Biochemist: How can a small helical binder cover a site that mixes hydrophobic side chains with charged and polar ones, without stranding the groups that need water or a partner?

The target is a DivIVA domain-containing protein: MADTTFPRMSGWKNGYDPKQVDSFFKRARESFERPTPQPGDLDSRAVRTVGFDLVRKGYHVAVVDAALDRLEDAFAKQARDRLIAQSGQDAWVQELTRVAASLRGRLVREAGERFDSPPAGVIGYDIAQVDDMCEKVNAYFTQGVAMSVDQVRRVLFKTAKGNKAYDEDQVDAFIDRVVEVMASVD

The starting minibinder is: MSEDEKILEKIKEKVDPFEFKVVKYLYKHVKSPKSDVSLEEFKKILKHLEGADEEAYELLIELYKRMKS

Computed backbone of the complex, before any changes:
Amino acid sequence: MADTTFPRMSGWKNGYDPKQVDSFFKRARESFERPTPQPGDLDSRAVRTVGFDLVRKGYHVAVVDAALDRLEDAFAKQARDRLIAQSGQDAWVQELTRVAASLRGRLVREAGERFDSPPAGVIGYDIAQVDDMCEKVNAYFTQGVAMSVDQVRRVLFKTAKGNKAYDEDQVDAFIDRVVEVMASVD
Amino acid sequence: MSEDEKILEKIKEKVDPFEFKVVKYLYKHVKSPKSDVSLEEFKKILKHLEGADEEAYELLIELYKRMKS
């Protein structure tokens, strides 16, 4: 990777802390360039979930977010290429098909019943918002409705408790699998 | 519409919709001049498509032969 230099925010809006962004992209470059994965290396999930503090005159948020999207794609491709090199196209297609079947299993359930409730007293994701995303994902798969992987990557759900919430871990795992399939087949 | 596209549309009607996304991936990959996927390897891969009916498998084999001709 070349050195990353991002424009700064101006006016009243803060941007991402340049020190945090630069440190993360340095770690990303080091992880990506390693011939074989090492414990502690960044991967596509780490890129998707990273957050930075907002500071005055920090890096332009939209530009950094776009760069993170490209970086996530690069890590996902690298992982796929390694699997193919190790185990062949058959293994990759088997995994892709298994993941697609898992998505179907969640998506065919009725609204409000797609995921478990969180444990008692634990915050989860708003059921209505998660189900709305699931309907859009289902239309993408079954009706060919266009949907970008970036829309799924950036999805935010309101928090909820009790009978209005889905378990965060289950929903997050589902979203990860949707991103994996969409990025691989589109 | 090309003949490959006509075959793909027939396959779309005969496989599980989630698996059809995998079929389109295979089409792009195997069609690539850099691909060295053999017919026997392709048949092995097709067994993962459990939602495809027998006609879909036949159409996929026809598509493979066109891609490699």
């Amino acid at each position: 990777m070349a050195d990353t230099t991002f424009p700064r925010m101006s006016g009243w809006k803060n941007g991402y802390d340049p020190k945090q962004v630069d440190s993360f992209f340095k770690r990303a470059r080091e992880s990506f360039e390693r011939p074989t994965p090492q414990p502690g290396d960044l991967d596509s999930r780490a890129v998707r979930t990273v957050g930075f503090d907002l500071v005055r005159k920090g890096y332009h948020v939209a530009v950094v977010d776009a760069a993170l999207d490209r970086l996530e794609d690069a890590f996902a491709k690298q992982a796929r290429d390694r699997l193919i090199a190790q185990s062949g196209q058959d293994a990759w297609v088997q995994e892709l098909t298994r993941v697609a079947a898992s998505l179907r299993g969640r998506l065919v359930r009725e609204a409000g019943e797609r995921f478990d409730s969180p444990p008692a007293g634990v915050i989860g994701y708003d059921i209505a918002q998660v189900d709305d995303m699931c309907e859009k994902v289902n239309a993408y798969f079954t009706q060919g409705v266009a949907m970008s992987v970036d829309q799924v990557r950036r999805v935010l759900f309101k928090t909820a408790k009790g009978n209005k919430a889905y378990d965060e871990d289950q929903v997050d795992a589902f979203i990860d699998r949707v991103v994996e399939v969409m990025a691989s087949v589109d | 519409m090309s003949e490959d596209e006509k075959i793909l549309e027939k396959i779309k009607e005969k496989v599980d919709p989630f698996e059809f996304k995998v079929v389109k991936y295979l089409y792009k990959h195997v069609k690539s001049p850099k691909s060295d996927v053999s017919l026997e390897e392709f048949k092995k891969i097709l067994k993962h498509l459990e939602g495809a009916d027998e006609e879909a498998y036949e159409l996929l084999i026809e598509l493979y032969k066109r891609m490699k001709s």

Structural biologist: Every structure and outcome here is computed, and nothing is measured. Each mutant is made from the best design so far, the incumbent, and compared with it.

Biochemist: What's the binder mutant K21R/G51K likely to do to binding?

Structural biologist: Likely diminish it. Binder K21, in helix 2, lies against target Y140, F141 and V185, while loop residue G51 has no lasting contact. Arginine's broad charged tip may suit that hydrophobic patch poorly, but the mutant cannot be placed reliably, and either substitution could be responsible.

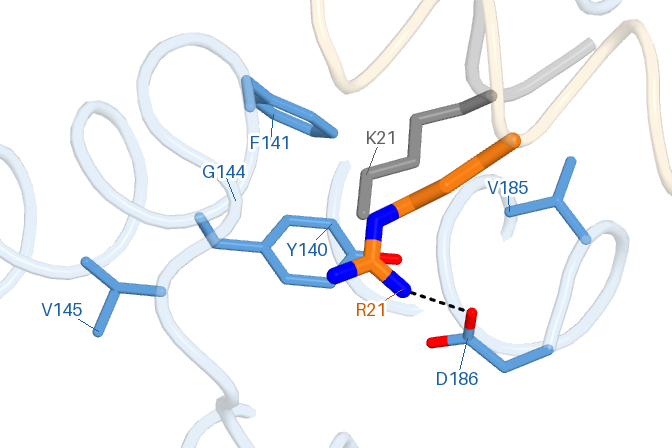
K21R near target Y140, F141 and V185, with the old side chain gray, the new one orange and target residues blue. Here and below, any dashes link polar atoms that lie close in one sampled model; the text counts only contacts that most of the models share.

Biochemist: Does the binder bind better with F18W/L49Y?

Structural biologist: No, it is predicted to bind far worse. Binder F18 nestles among target L103, R104, L107, F141 and T142; binder L49 only grazes target T97. Tryptophan may be too bulky there, though no dependable complex emerges to show it.

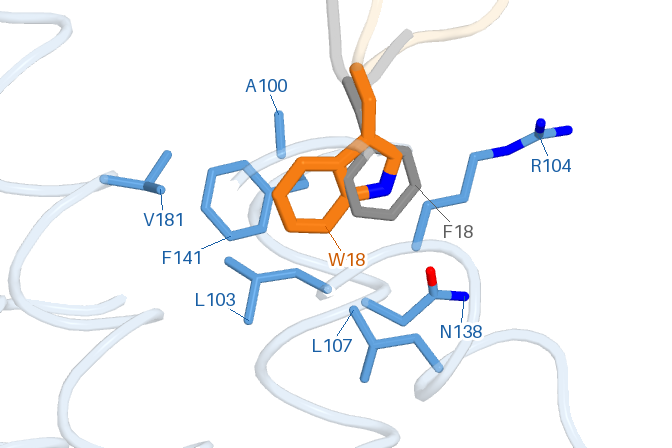
F18W among target L103, R104, L107 and F141.

Biochemist: How does E41Q/L49V affect recognition?

Structural biologist: Predicted recognition suffers. Binder E41, in helix 3, has no stable target partner, and L49 is marginal. With the mutant's placement uncertain, the contacts don't explain this.

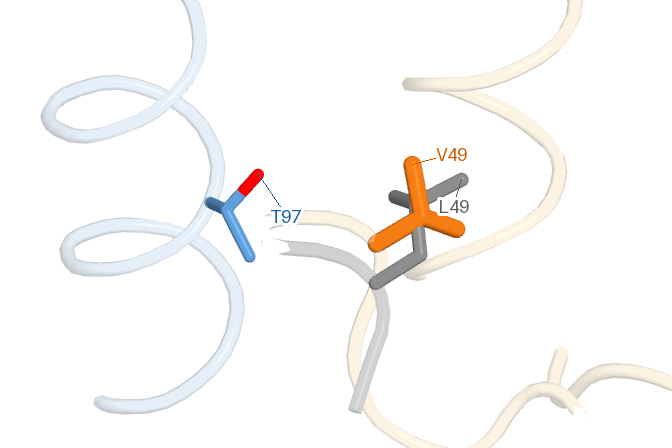
L49V beside target T97, overlaid on the earlier pose.

Biochemist: Which binds more tightly, H29Y/E41L or the incumbent?

Structural biologist: The incumbent, by a wide predicted margin. Binder H29 rests against target Q89 and hydrogen-bonds to it. The longer tyrosine might miss that bond, but its contacts are unresolved, and E41L also removes a charge.

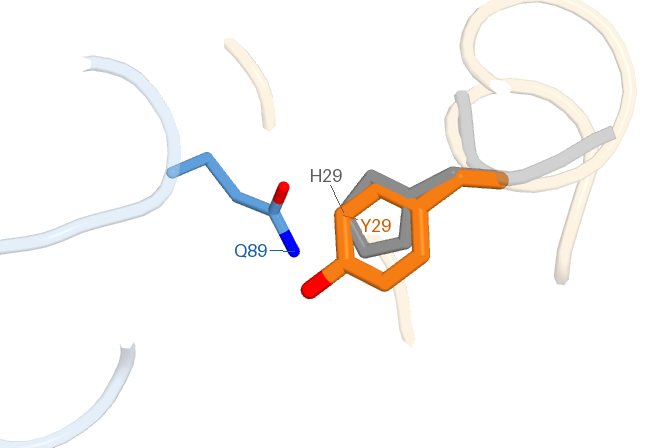
H29Y beside target Q89, overlaid on the earlier pose.

Biochemist: What's P17Q/H48T likely to do?

Structural biologist: Likely diminish binding greatly. Binder P17 touches target T142, while binder H48 hydrogen-bonds to target D90 and leans on Q94. Threonine may be too short to do likewise, although the mutant has no trustworthy arrangement to inspect.

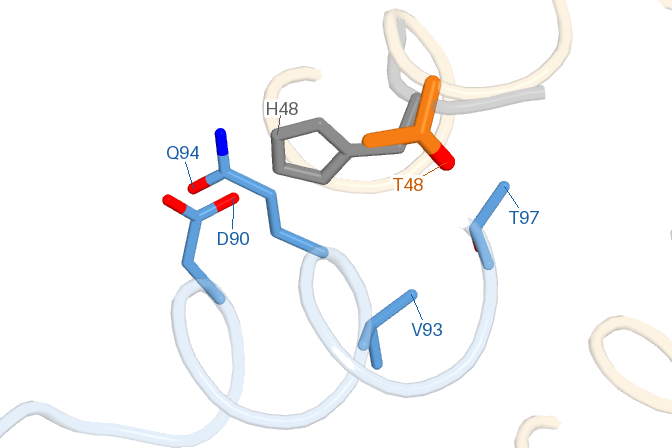
H48T near target D90 and Q94, overlaid on the earlier pose.

Biochemist: Is binding better with P17W/I45N?

Structural biologist: No, it is computed to be worse, with no clear docking geometry. Binder I45 sits against target Q89, D90 and V93. Asparagine plausibly sacrifices hydrophobic contact, but its effect is inseparable from the tryptophan's.

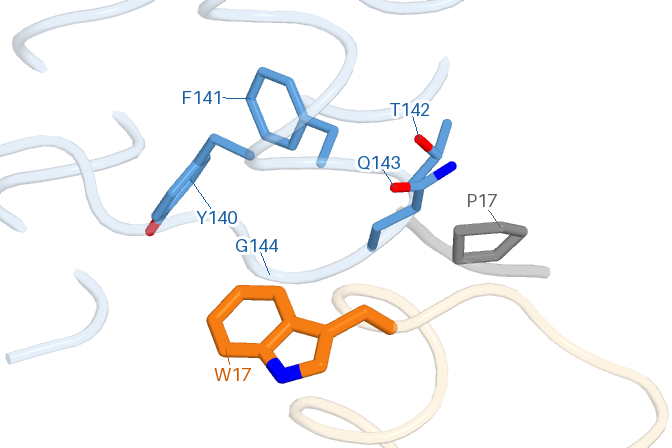
P17W near target F141, T142 and Q143.

Biochemist: What happens to recognition with P17L/E41Y?

Structural biologist: It is expected to suffer badly. Leucine replaces the proline beside target T142, and tyrosine replaces a glutamate outside the interface. The mutant's position is doubtful, and the old contacts offer little explanation.

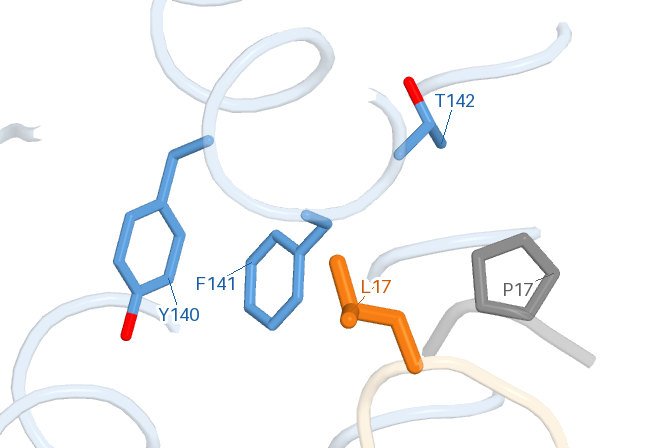
P17L near target F141 and T142, overlaid on the earlier pose.

Biochemist: Compare K21H/S69K with the incumbent: which binds more tightly?

Structural biologist: The mutant, by prediction, so it replaces the starting design as incumbent. Binder H21 keeps lysine's contacts with target Y140, F141 and V185 and adds V181. Binder F18, V22 and Y25 also pick up target A100, T97 and V93, respectively. A compact, mostly neutral ring may suit this patch better than a charged chain. Binder K69 has no lasting contact, though it could still contribute.

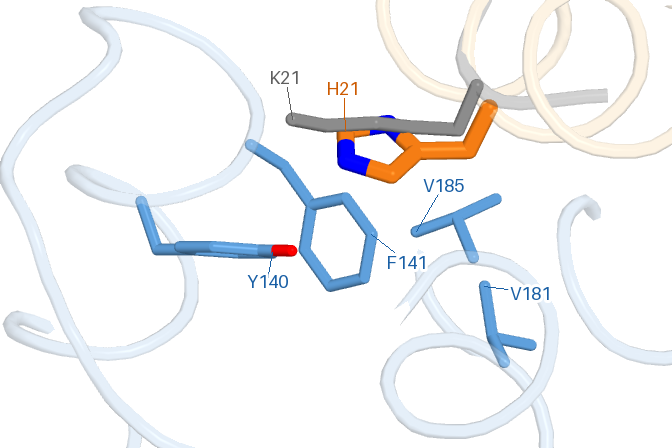
K21H against target Y140, F141, V181 and V185.

Biochemist: What's H21I/H48S likely to do to binding?

Structural biologist: Likely diminish it. Binder I21 retains target F141 and V181 but loses Y140 and V185. Binder S48 merely brushes target V93, giving up histidine's hydrogen bond to D90 and contact with Q94. A new salt bridge from binder K44 to target D90 apparently cannot compensate.

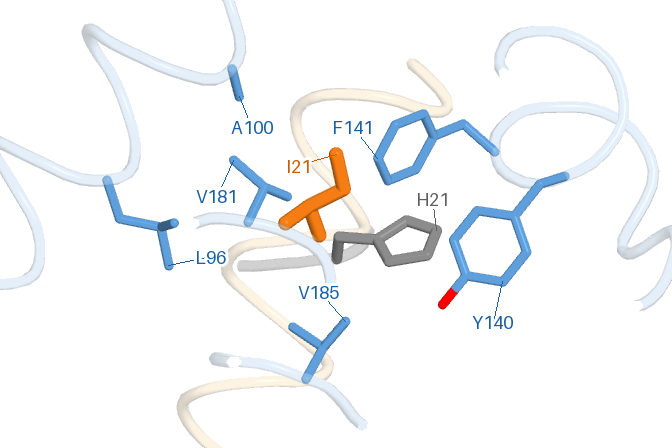
H21I near target Y140, F141, V181 and V185.

Biochemist: Does V22N/H48F bind better?

Structural biologist: No, far worse in the prediction, which yields no convincing complex. Binder V22 lies against target L96 and T97, where asparagine could bury an unsatisfied amide. Phenylalanine keeps a ring at binder position 48 but cannot hydrogen-bond to target D90.

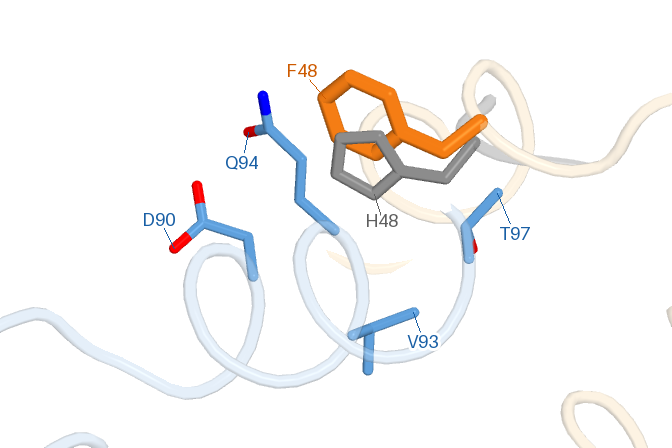
H48F near target D90, V93 and Q94.

Biochemist: Help me understand the effect of P17I/Y25I on recognition.

Structural biologist: Predicted recognition improves greatly, and this becomes the incumbent. Binder I17 still touches target T142. Binder I25 gives up tyrosine's hydrogen bonds to target Q89 and W92, keeps packing against W92, L96 and S184, and reaches V181 and V185. Binder H21 leaves target Y140 but hydrogen-bonds to the F141 backbone, and binder H29 bonds to target Q89 and meets W92. The smaller isoleucine may let helix 2 seat better, though neither substitution is tested alone.

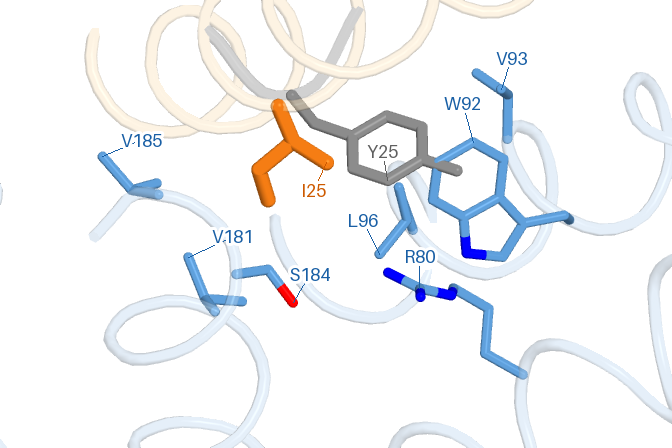
Y25I among target W92, L96, V181 and V185.

Biochemist: Which binds more tightly, F18Y/K44N or the incumbent?

Structural biologist: Neither; their predictions look equivalent, so the incumbent stays. Binder Y18 trades target L103 for V108 and hydrogen-bonds to N138, while binder N44 scarcely reaches target D90, which lysine lies against. Both substitutions may be neutral, or they may cancel.

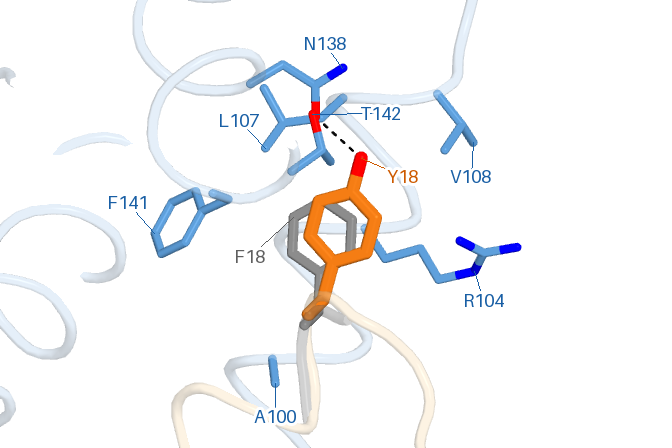
F18Y near target L107, V108, N138 and F141.

Biochemist: What's I25Y/H48V likely to do?

Structural biologist: Likely diminish binding sharply. Tyrosine returns to the hydrophobic patch around target W92 and L96, and valine cannot supply histidine's hydrogen bond to target D90. Both could hurt, but the new contacts are uncertain.

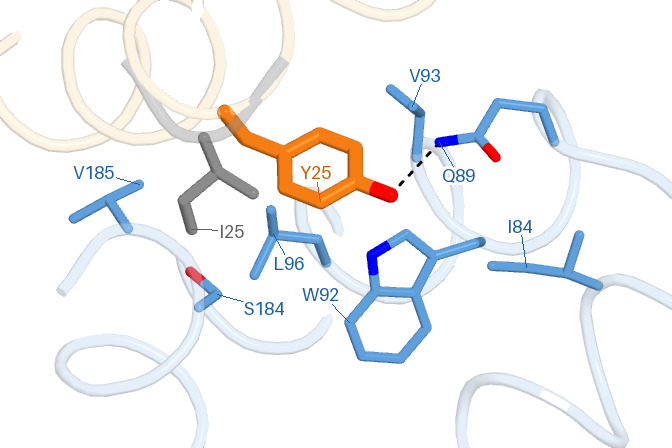
I25Y near target Q89, W92, L96 and V185.

Biochemist: Does the binder do better with F18I/I25L?

Structural biologist: No, modelled binding is far worse, without a settled placement. Isoleucine may underfill the space phenylalanine occupies between target L103, L107 and F141. Leucine's different branching at binder position 25 could matter too.

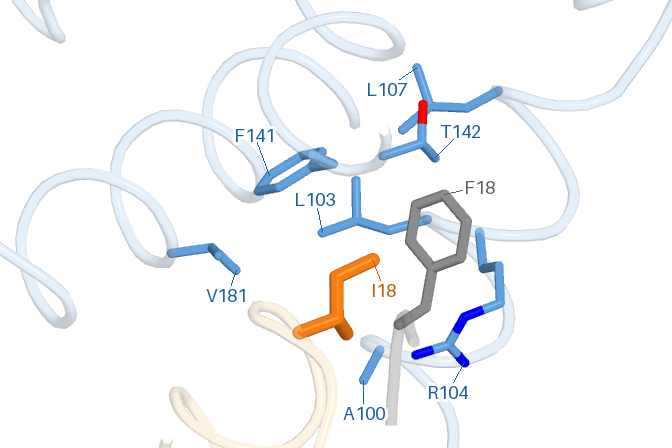
F18I among target L103, R104, L107 and F141.

Biochemist: How does recognition respond to I17W/H21I?

Structural biologist: It is predicted to suffer severely. Binder W17 spreads beyond target T142 onto R104, L107 and F141, while binder F18 loses target L103, L107 and F141, suggesting that tryptophan crowds out its neighbour. Binder I21 gains target V181 but forfeits the hydrogen bond to the F141 backbone.

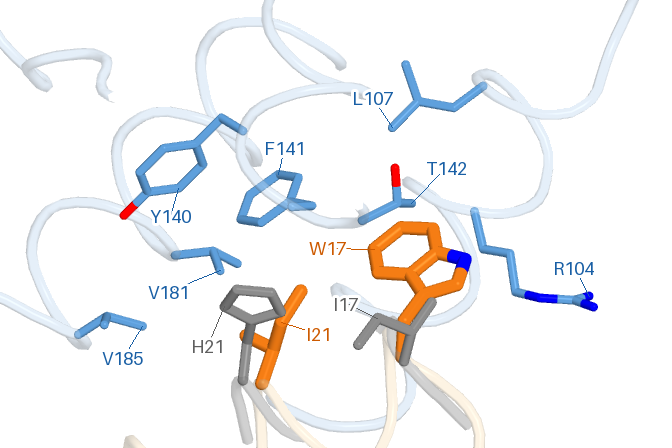
I17W/H21I near target R104, L107, F141 and V181.

Biochemist: Between D16I/E19D and the incumbent, which binds more tightly?

Structural biologist: The incumbent, by a large computed margin. Binder loop residue D16 forms a salt bridge with target R104. In the mutant, binder D19 takes that bridge from a previously unengaged position, and I16 meets target T142. The binder shifts: I17 and F18 gain backbone hydrogen bonds with target F141 but lose T142, and F18 also loses target L107. Moving the bridge may pull helix 2 out of register.

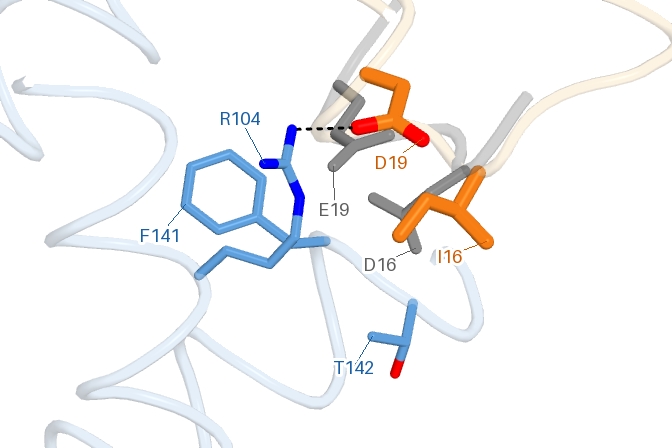
D16I/E19D near target R104, F141 and T142, with the old binder overlaid on the new pose.

Biochemist: Which design comes out best overall?

Structural biologist: The one carrying P17I/K21H/Y25I/S69K, predicted to bind far better than the start, with a confidently modelled interface: MSEDEKILEKIKEKVDIFEFHVVKILYKHVKSPKSDVSLEEFKKILKHLEGADEEAYELLIELYKRMKK

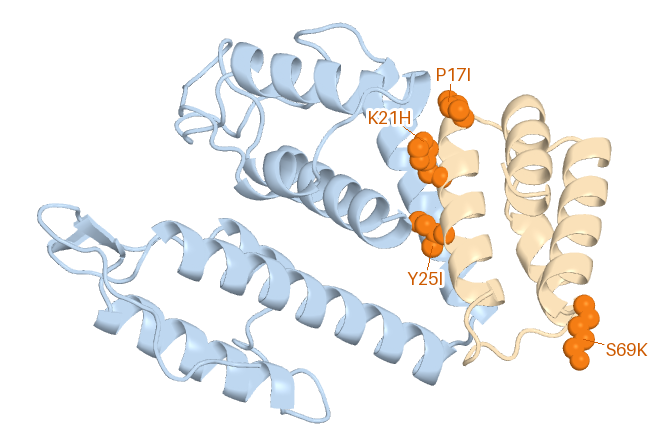
The final complex, with the target pale blue, the binder pale orange and the P17I/K21H/Y25I/S69K side chains as orange spheres.

Biochemist: So what does this target want from a binder?

Structural biologist: The predictions favor a largely hydrophobic face on helix 2: phenylalanine, or perhaps tyrosine, at 18 against target L107 and F141, valine at 22 against target L96, and isoleucines at 17 and 25, beside target T142 and W92 respectively. From helix 3, I45 covers target V93.

Around that face they favor well-placed polar groups: binder D16 opposite target R104, and histidines at 21, 29 and 48, hydrogen-bonding to the target's F141 backbone, Q89 and D90.

They disfavor tryptophan at binder position 17 or 18, isoleucine at 18 or 21, asparagine at 22 or 45, replacing H48, and relocating the salt bridge. Because every mutant pairs two substitutions, each of these single-position preferences remains an inference.